# Shaping a nanobody against a Spo0A-type domain

The target is a Bacillota protein containing a sporulation initiation factor Spo0A C-terminal domain. Its site is mostly helical, with hydrophobic side chains flanked by acidic and basic ones.

Target sequence: MTKTERTIYALVGPVRYNTLSFSLAIDTAMELLFVRKIAMDDIRVTRDIYAPTAARLGKTTTAVSRQIVRLCNLCWDTMQDTGEVEQYIGKPIRDLRAPNEMIFYLAFFVHFDQPFYRVVQNVPALLF

The binder is a 119-residue nanobody with three binding loops, CDR1 to CDR3.

Starting sequence: EVQLVESGGGLVQPGGSLRLSCAASGFTVSNAFMSWVRQAPGKGLEWVSYISDDSSIINYADSVKGRFTISRDNSKNTLYLQMNSLRAEDTASYYCARVNIAQLSIDVWGQGTLVTVSS

Backbone model:
């Protein structure tokens, strides 16, 4: 199991859903952010994440985006139900602005072994 | 093309106030992590302030706490720095910056706007 797959399993448990598209989407986001160094603000989720993931799986972008959005919402609902929002995201947010934010929260969590908003608290000290 | 353009610098007396503006194009300020950085004449860069994407994390350098306020107006795609109780040591070029939090670096800089605090 990849680190991303272990993280999904730890969060939502043994689900019957196929999580492959979601795991690949998170890994694609990590490649864009941390290897290709594309700023998060410059990433277009459908063009840069959903479409390449769909191409790898031999599926339509629409089918892949629906699967990924469902799993984003499942992760969000599970974090709320278990009281783990702060553990994975780094602050007690009340809502996602969009389901695709979950891809980035988990990409940061997998990459840094720290929740997203804990990483961003340290930015001023690390810039200079 | 991604750009940041600062404005609002100028000459001000000690104890005065000034508001700097930073107009963004090519991206949306409301979802961005943004910073103000300054450089006094003949000195290195000094970080001034930082605001997270949803404004839930706001930090200031100790030298400006209580006097400076970072904010943004999402309807205008603009970042602000309100500077009150200005001192001679605040004299600097002030740069608006977009933070790449994945790389822990600044990936977009403005041209800077000069603030001079003198009698």
């Amino acid at each position: 199991m990849t680190k991303t797959e272990r993280t999904i399993y730890a969060l939502v448990g043994p689900v019957r859903y196929n999580t492959l598209s979601f795991s690949l989407a998170i890994d694609t986001a990590m490649e864009l952010l941390f290897v290709r160094k594309i700023a998060m603000d410059d990433i277009r989720v459908t063009r840069d994440i959903y479409a390449p993931t769909a191409a790898r799986l031999g599926k339509t972008t629409t089918a892949v985006s629906r699967q990924i959005v469902r799993l984003c919402n499942l992760c969000w609902d599970t974090m709320q139900d278990t009281g783990e929002v702060e553990q994975y995201i780094g602050k007690p947010i009340r809502d996602l602005r969009a389901p695709n934010e979950m891809i980035f929260y988990l990409a940061f969590f997998v990459h840094f072994d720290q929740p997203f908003y804990r990483v961003v608290q340290n930015v001023p000290a690390l810039l200079f | 093309e991604v750009q940041l353009v600062e404005s609002g610098g100028g000459l001000v007396q000690p104890g005065g106030s000034l508001r700097l503006s930073c107009a963004a194009s090519g991206f949306t300020v409301s979802n961005a992590f943004m910073s103000w950085v300054r450089q006094a004449p003949g000195k290195g860069l000094e970080w001034v302030s930082y605001i997270s994407d949803d404004s839930s994390i706001i930090n200031y350098a100790d030298s400006v706490k209580g006097r400076f306020t970072i904010s943004r107006d999402n309807s205008k795609n603009t970042l602000y720095l309100q500077m009150n109780s200005l001192r001679a040591e605040d004299t600097a070029s002030y740069y608006c910056a977009r933070v790449n939090i994945a790389q822990l670096s600044i990936d977009v800089w403005g041209q800077g706007t000069l603030v001079t605090v003198s009698s």

Numbering runs sequentially along each chain, and mutations always belong to the binder. Each candidate is built on and compared with the incumbent, the best design so far. All structures and outcomes are computational estimates, with nothing measured.

## CDR2 and CDR3

What does D54E+S105G do to these two loops?

Result: computed binding goes down sharply. Binder D54 forms a salt bridge with target K91, while binder S105 only grazes target L127. The candidate has no reliable bound model, so the longer acid and the more flexible glycine cannot be judged separately.

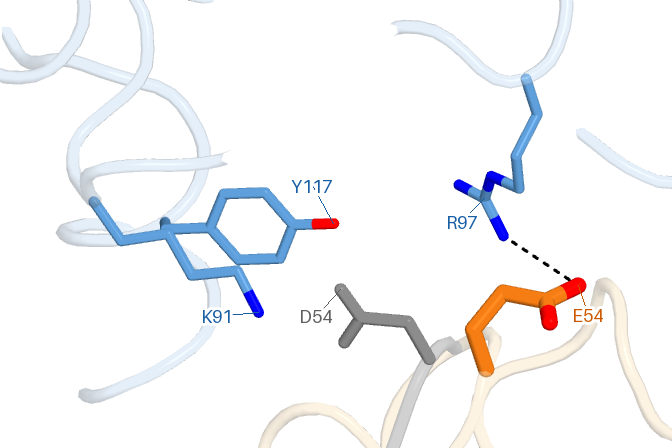
D54E is shown near target K91, R97 and Y117, with the old side chain gray, the new one orange and target residues blue. Dashes in these pictures mark polar contacts in a single prediction; a bond that most other predictions lack is treated as absent in the text.

How do the smaller side chains of I57S+L104V fare?

Result: computed binding holds about level, and the incumbent stays. Binder V104 reaches target V123 and L127 as well as L126, which leucine already contacts. However, serine gives up packing against target Q121, and binder Y50 loses its hydrogen bond to the target V120 backbone. Gains and losses may cancel.

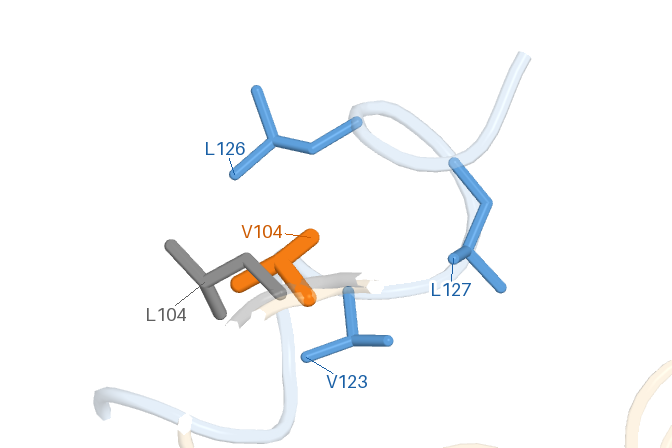
L104V is shown with target V123, L126 and L127.

What happens with the added rings of S56Y+Q103Y?

Result: the candidate underperforms badly in silico. In the incumbent, binder S56 hydrogen-bonds to target K91, and binder Q103 hydrogen-bonds to the target L33 backbone while resting against K37. Either tyrosine might be too bulky, but there is no dependable complex to inspect.

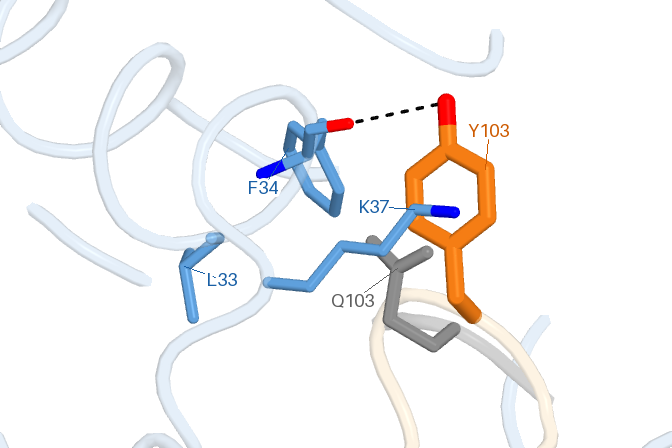
Q103Y appears beside target L33, F34 and K37.

What does D53E do, keeping the charge but adding a carbon?

Result: the modelled interaction gets weaker. Binder D53 forms a salt bridge with target R97 and both hydrogen-bonds to and packs against target Y117. Glutamate merely brushes target F116 and Y117, suggesting that the acid's reach matters as well as its charge.

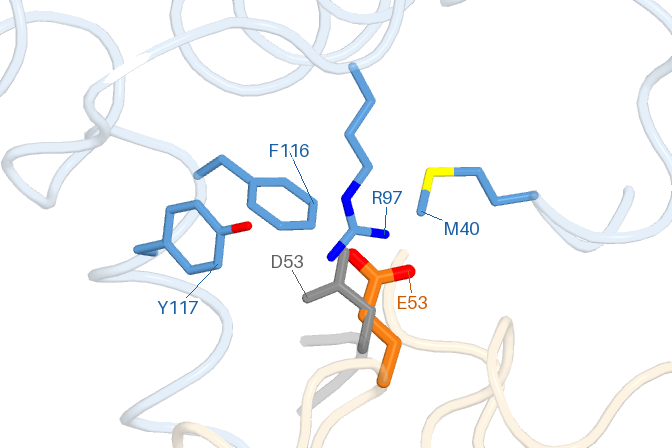
D53E is drawn with target M40, R97, F116 and Y117.

How does Y50I+L104H compare?

Result: it is far inferior by the score, with no trustworthy binding arrangement. Isoleucine lacks the hydroxyl with which binder Y50 can bond to the target V120 backbone, and the ring that lies against target V123 and P124. Histidine brings polarity to a position facing target L126. Either could be costly.

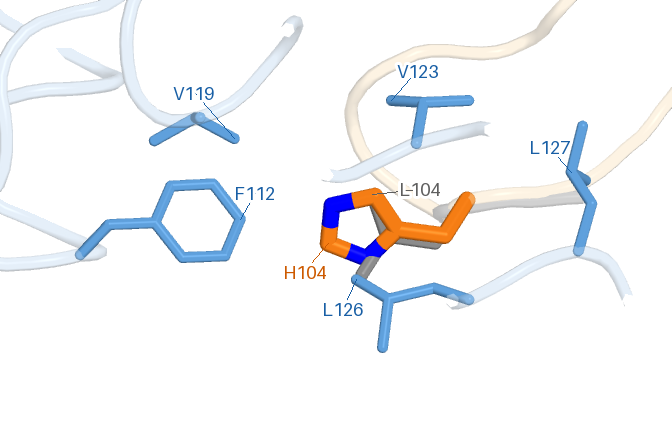
L104H is shown among target F112, V119, V123, L126 and L127.

## CDR1 and the neighboring loops

What follows from the new charges of S30R+S56D?

Result: computed binding goes up, making this the incumbent. Binder D56 turns serine's hydrogen bond with target K91 into a salt bridge, while R30, like the serine before it, hardly meets target R97. Binder A102 also gains packing on target F108, though some packing elsewhere is lost. The salt bridge is a plausible cause, but neither mutation is tested alone.

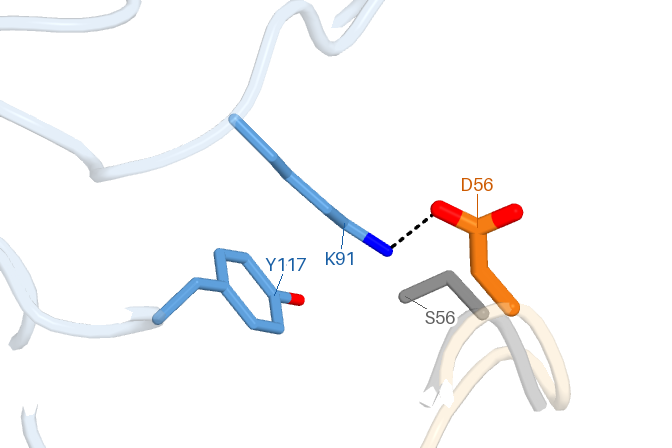
S56D is shown beside target K91 and Y117.

Where does N31D+I101L lead, pairing changes in CDR1 and CDR3?

Result: it is expected to reduce affinity greatly. Binder position 31 remains marginal, now with an acid near target D41. Leucine at 101 keeps target F108, F116 and V120 but trades M40 for V123, and binder D53 loses its hold on target Y117. Charge repulsion or altered packing may disturb the fit.

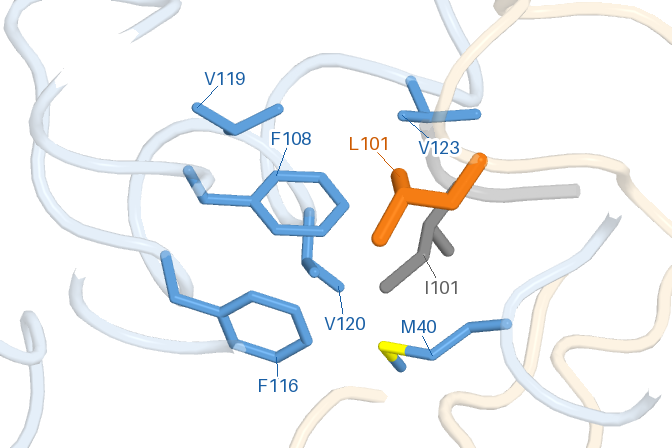
I101L is drawn with target M40, F108, F116, V119, V120 and V123.

What if D53G+R98I removes a charge from both CDR2 and CDR3?

Result: the modelled interaction gets much weaker, and no convincing complex emerges. Glycine cannot reproduce binder D53's bonds to target R97 and Y117, nor can isoleucine replace binder R98's salt bridge with target D42. Both losses probably matter.

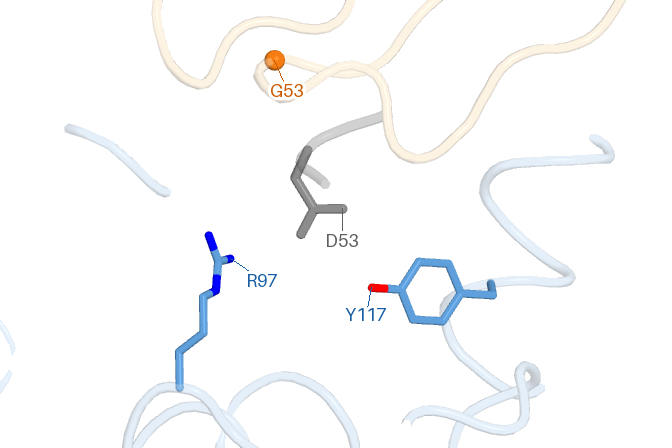
D53G appears with target R97 and Y117.

What does N31Y do on its own?

Result: the score is essentially unmoved, so the mutation is set aside. Asparagine only skims target D41 and R97, whereas tyrosine packs against R97, a common pairing of ring and arginine. Binder I57 regains target Q121, but binder A102 loses target F108, perhaps offsetting the gains.

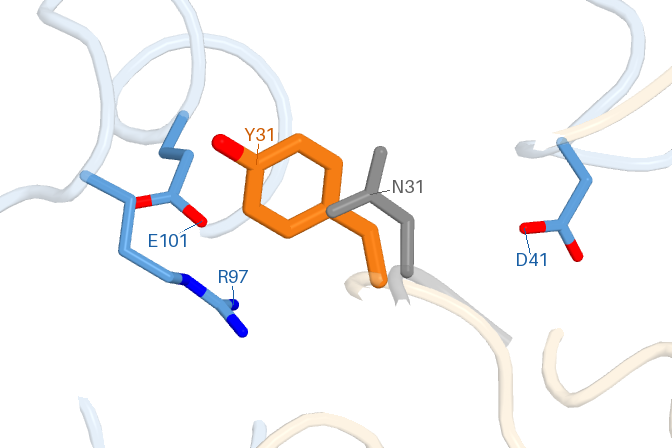
N31Y is shown near target D41, R97 and E101.

## The CDR3 base and CDR2

How does a tyrosine fare at the start of CDR3, in R98Y?

Result: computed binding goes down steeply, leaving no credible bound model. Binder R98 lies against target D41 and pairs with D42. Since this mutation stands alone, it is good evidence that these acids favor a positive partner over a neutral ring.

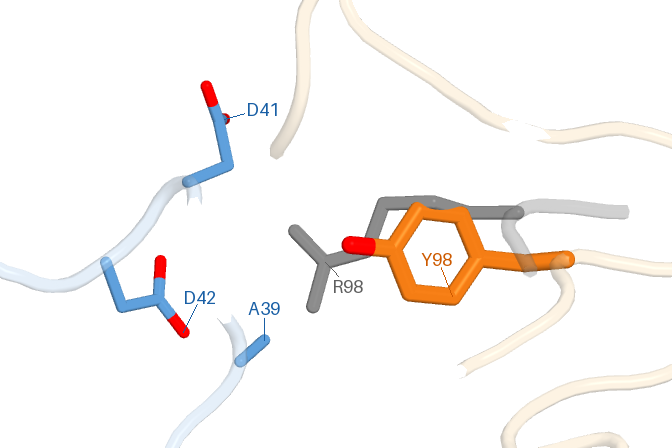
R98Y is drawn beside target A39, D41 and D42.

What is the effect of Y50D+S105M?

Result: the candidate is greatly inferior by the score, and its placement is uncertain. Binder S105 has no lasting target contact to lose. Aspartate, however, puts a short, charged group where binder Y50 meets target V123 and the V120 backbone. Both Y50 replacements accompany large predicted losses, although neither is isolated.

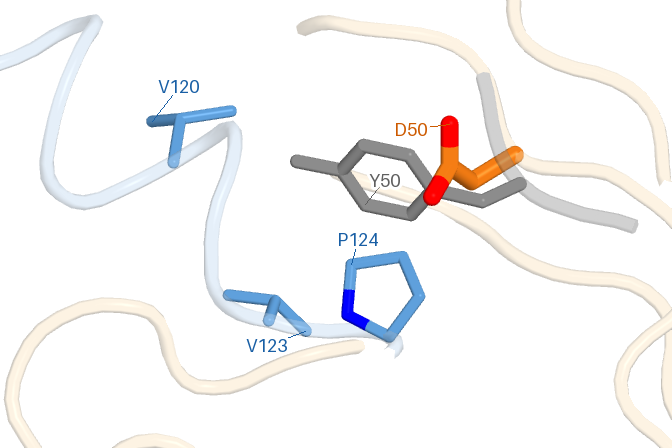
Y50D appears with target V120, V123 and P124.

How do the hydrophobic replacements in I57F+R98I compare?

Result: they underperform in silico. Binder F57 packs against target K91, Y117 and Q121, where isoleucine makes only glancing contacts. Yet I98 has no stable partner, and binder N100 leaves target A39. The added packing apparently cannot make up for the missing salt bridge with target D42.

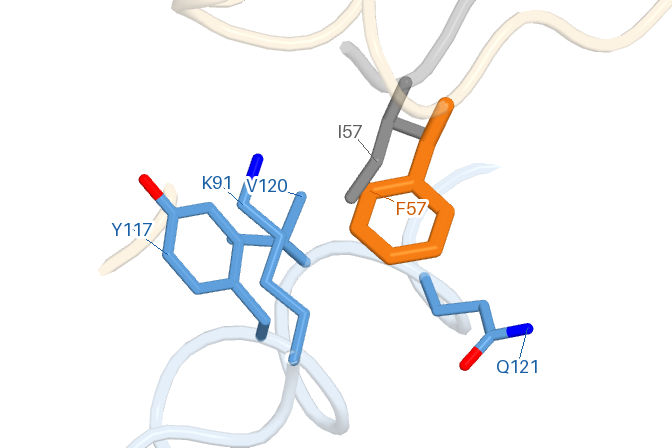
I57F is shown with target K91, Y117, V120 and Q121.

## The middle of CDR3, with CDR1

What does proline do in I106P?

Result: the modelled interaction is about as strong as before, and the incumbent remains. Binder position 106 shifts from target F128 to L127, while binder A102 loses target F108. Exchanging one hydrophobic partner for another seems to offer little.

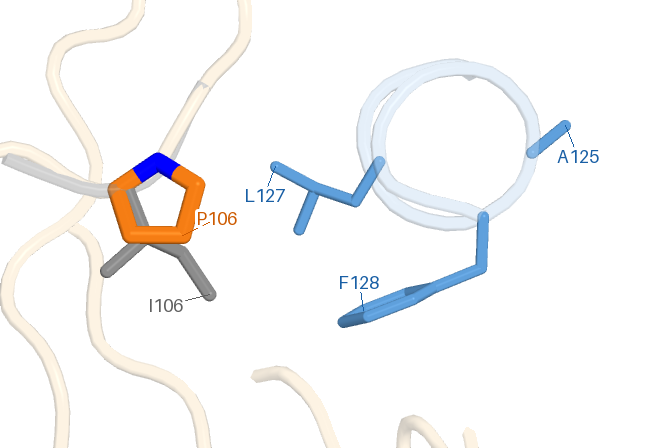
I106P is drawn near target A125, L127 and F128.

And what does proline do two positions earlier, in L104P?

Result: it is expected to enhance affinity and is carried forward. In the incumbent, binder L104 scarcely reaches target V119, whereas proline nestles against target V123, L126 and L127. Valine reaches the same patch in I57S+L104V without a net gain, so proline's backbone rigidity may help, or I57S may mask a benefit there.

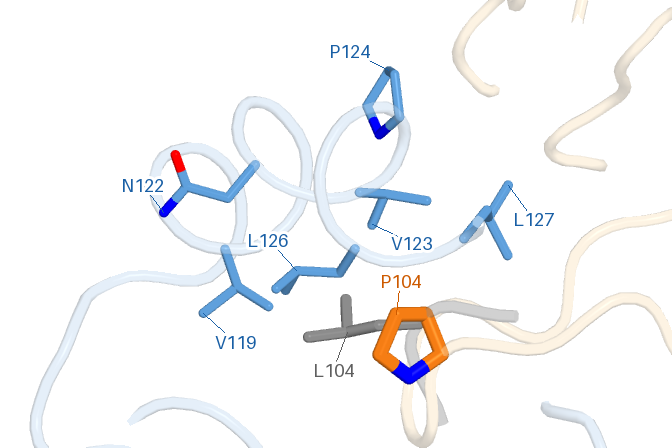
L104P appears among target V119, N122, V123, P124, L126 and L127.

How does N31Y+I101V fare on this background?

Result: it outperforms the incumbent in silico and takes its place. Binder Y31 packs against target R97, replacing the hydrogen bond asparagine makes in the incumbent's model. Binder V101 keeps target F108 and V123 and exchanges F116 for V120. Binder R98 gains a salt bridge with target D41, although binder D53 now sits near the like-charged target E101. The earlier neutral N31Y hints at a role for valine, but the background differs, so credit stays with the pair.

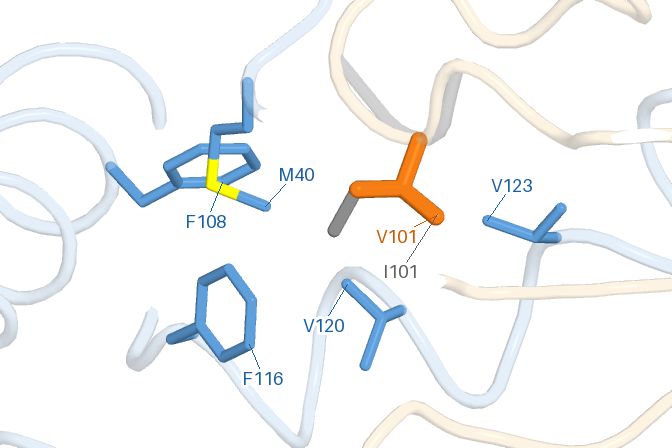
I101V is shown with target M40, F108, F116, V120 and V123.

## What the target wants

The best design carries S30R+N31Y+S56D+I101V+L104P. Its predicted binding is far stronger than the start's, and its interface is modelled with confidence.

Final sequence: EVQLVESGGGLVQPGGSLRLSCAASGFTVRYAFMSWVRQAPGKGLEWVSYISDDSDIINYADSVKGRFTISRDNSKNTLYLQMNSLRAEDTASYYCARVNVAQPSIDVWGQGTLVTVSS

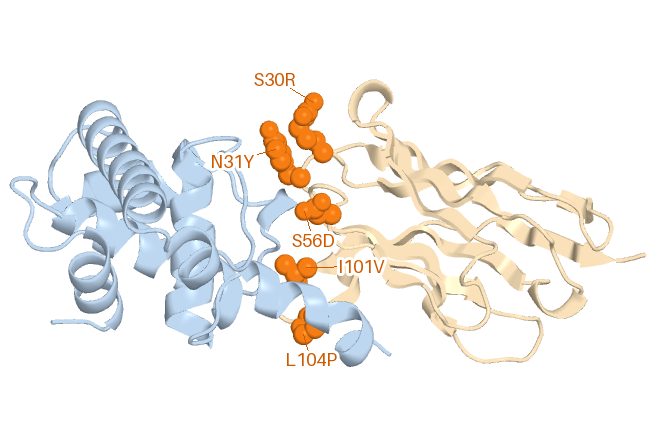
The final complex shows the target in pale blue, the binder in pale orange and side chains differing from the start as orange spheres.

The predictions favor compact hydrophobic side chains in CDR3: binder V101 against target F108, V120 and V123, and binder P104 against target V123, L126 and L127. Binder F33 and Y50 add aromatic packing, with Y50 also bonding to the target V120 backbone, while framework V37 and W47 cover target F128.

Around this core, they favor complementary charges: binder D53 for target R97, binder D54 and D56 for target K91, and binder R98 for target D41 and D42. Binder positions 57 and 106 appear more tolerant.

The clearest things to avoid are lengthening binder D53 and putting a neutral side chain at 98. Paired mutations also suggest caution about replacing binder Y50, lengthening D54, adding rings at 56 or 103, or combining an acid at 31 with leucine at 101.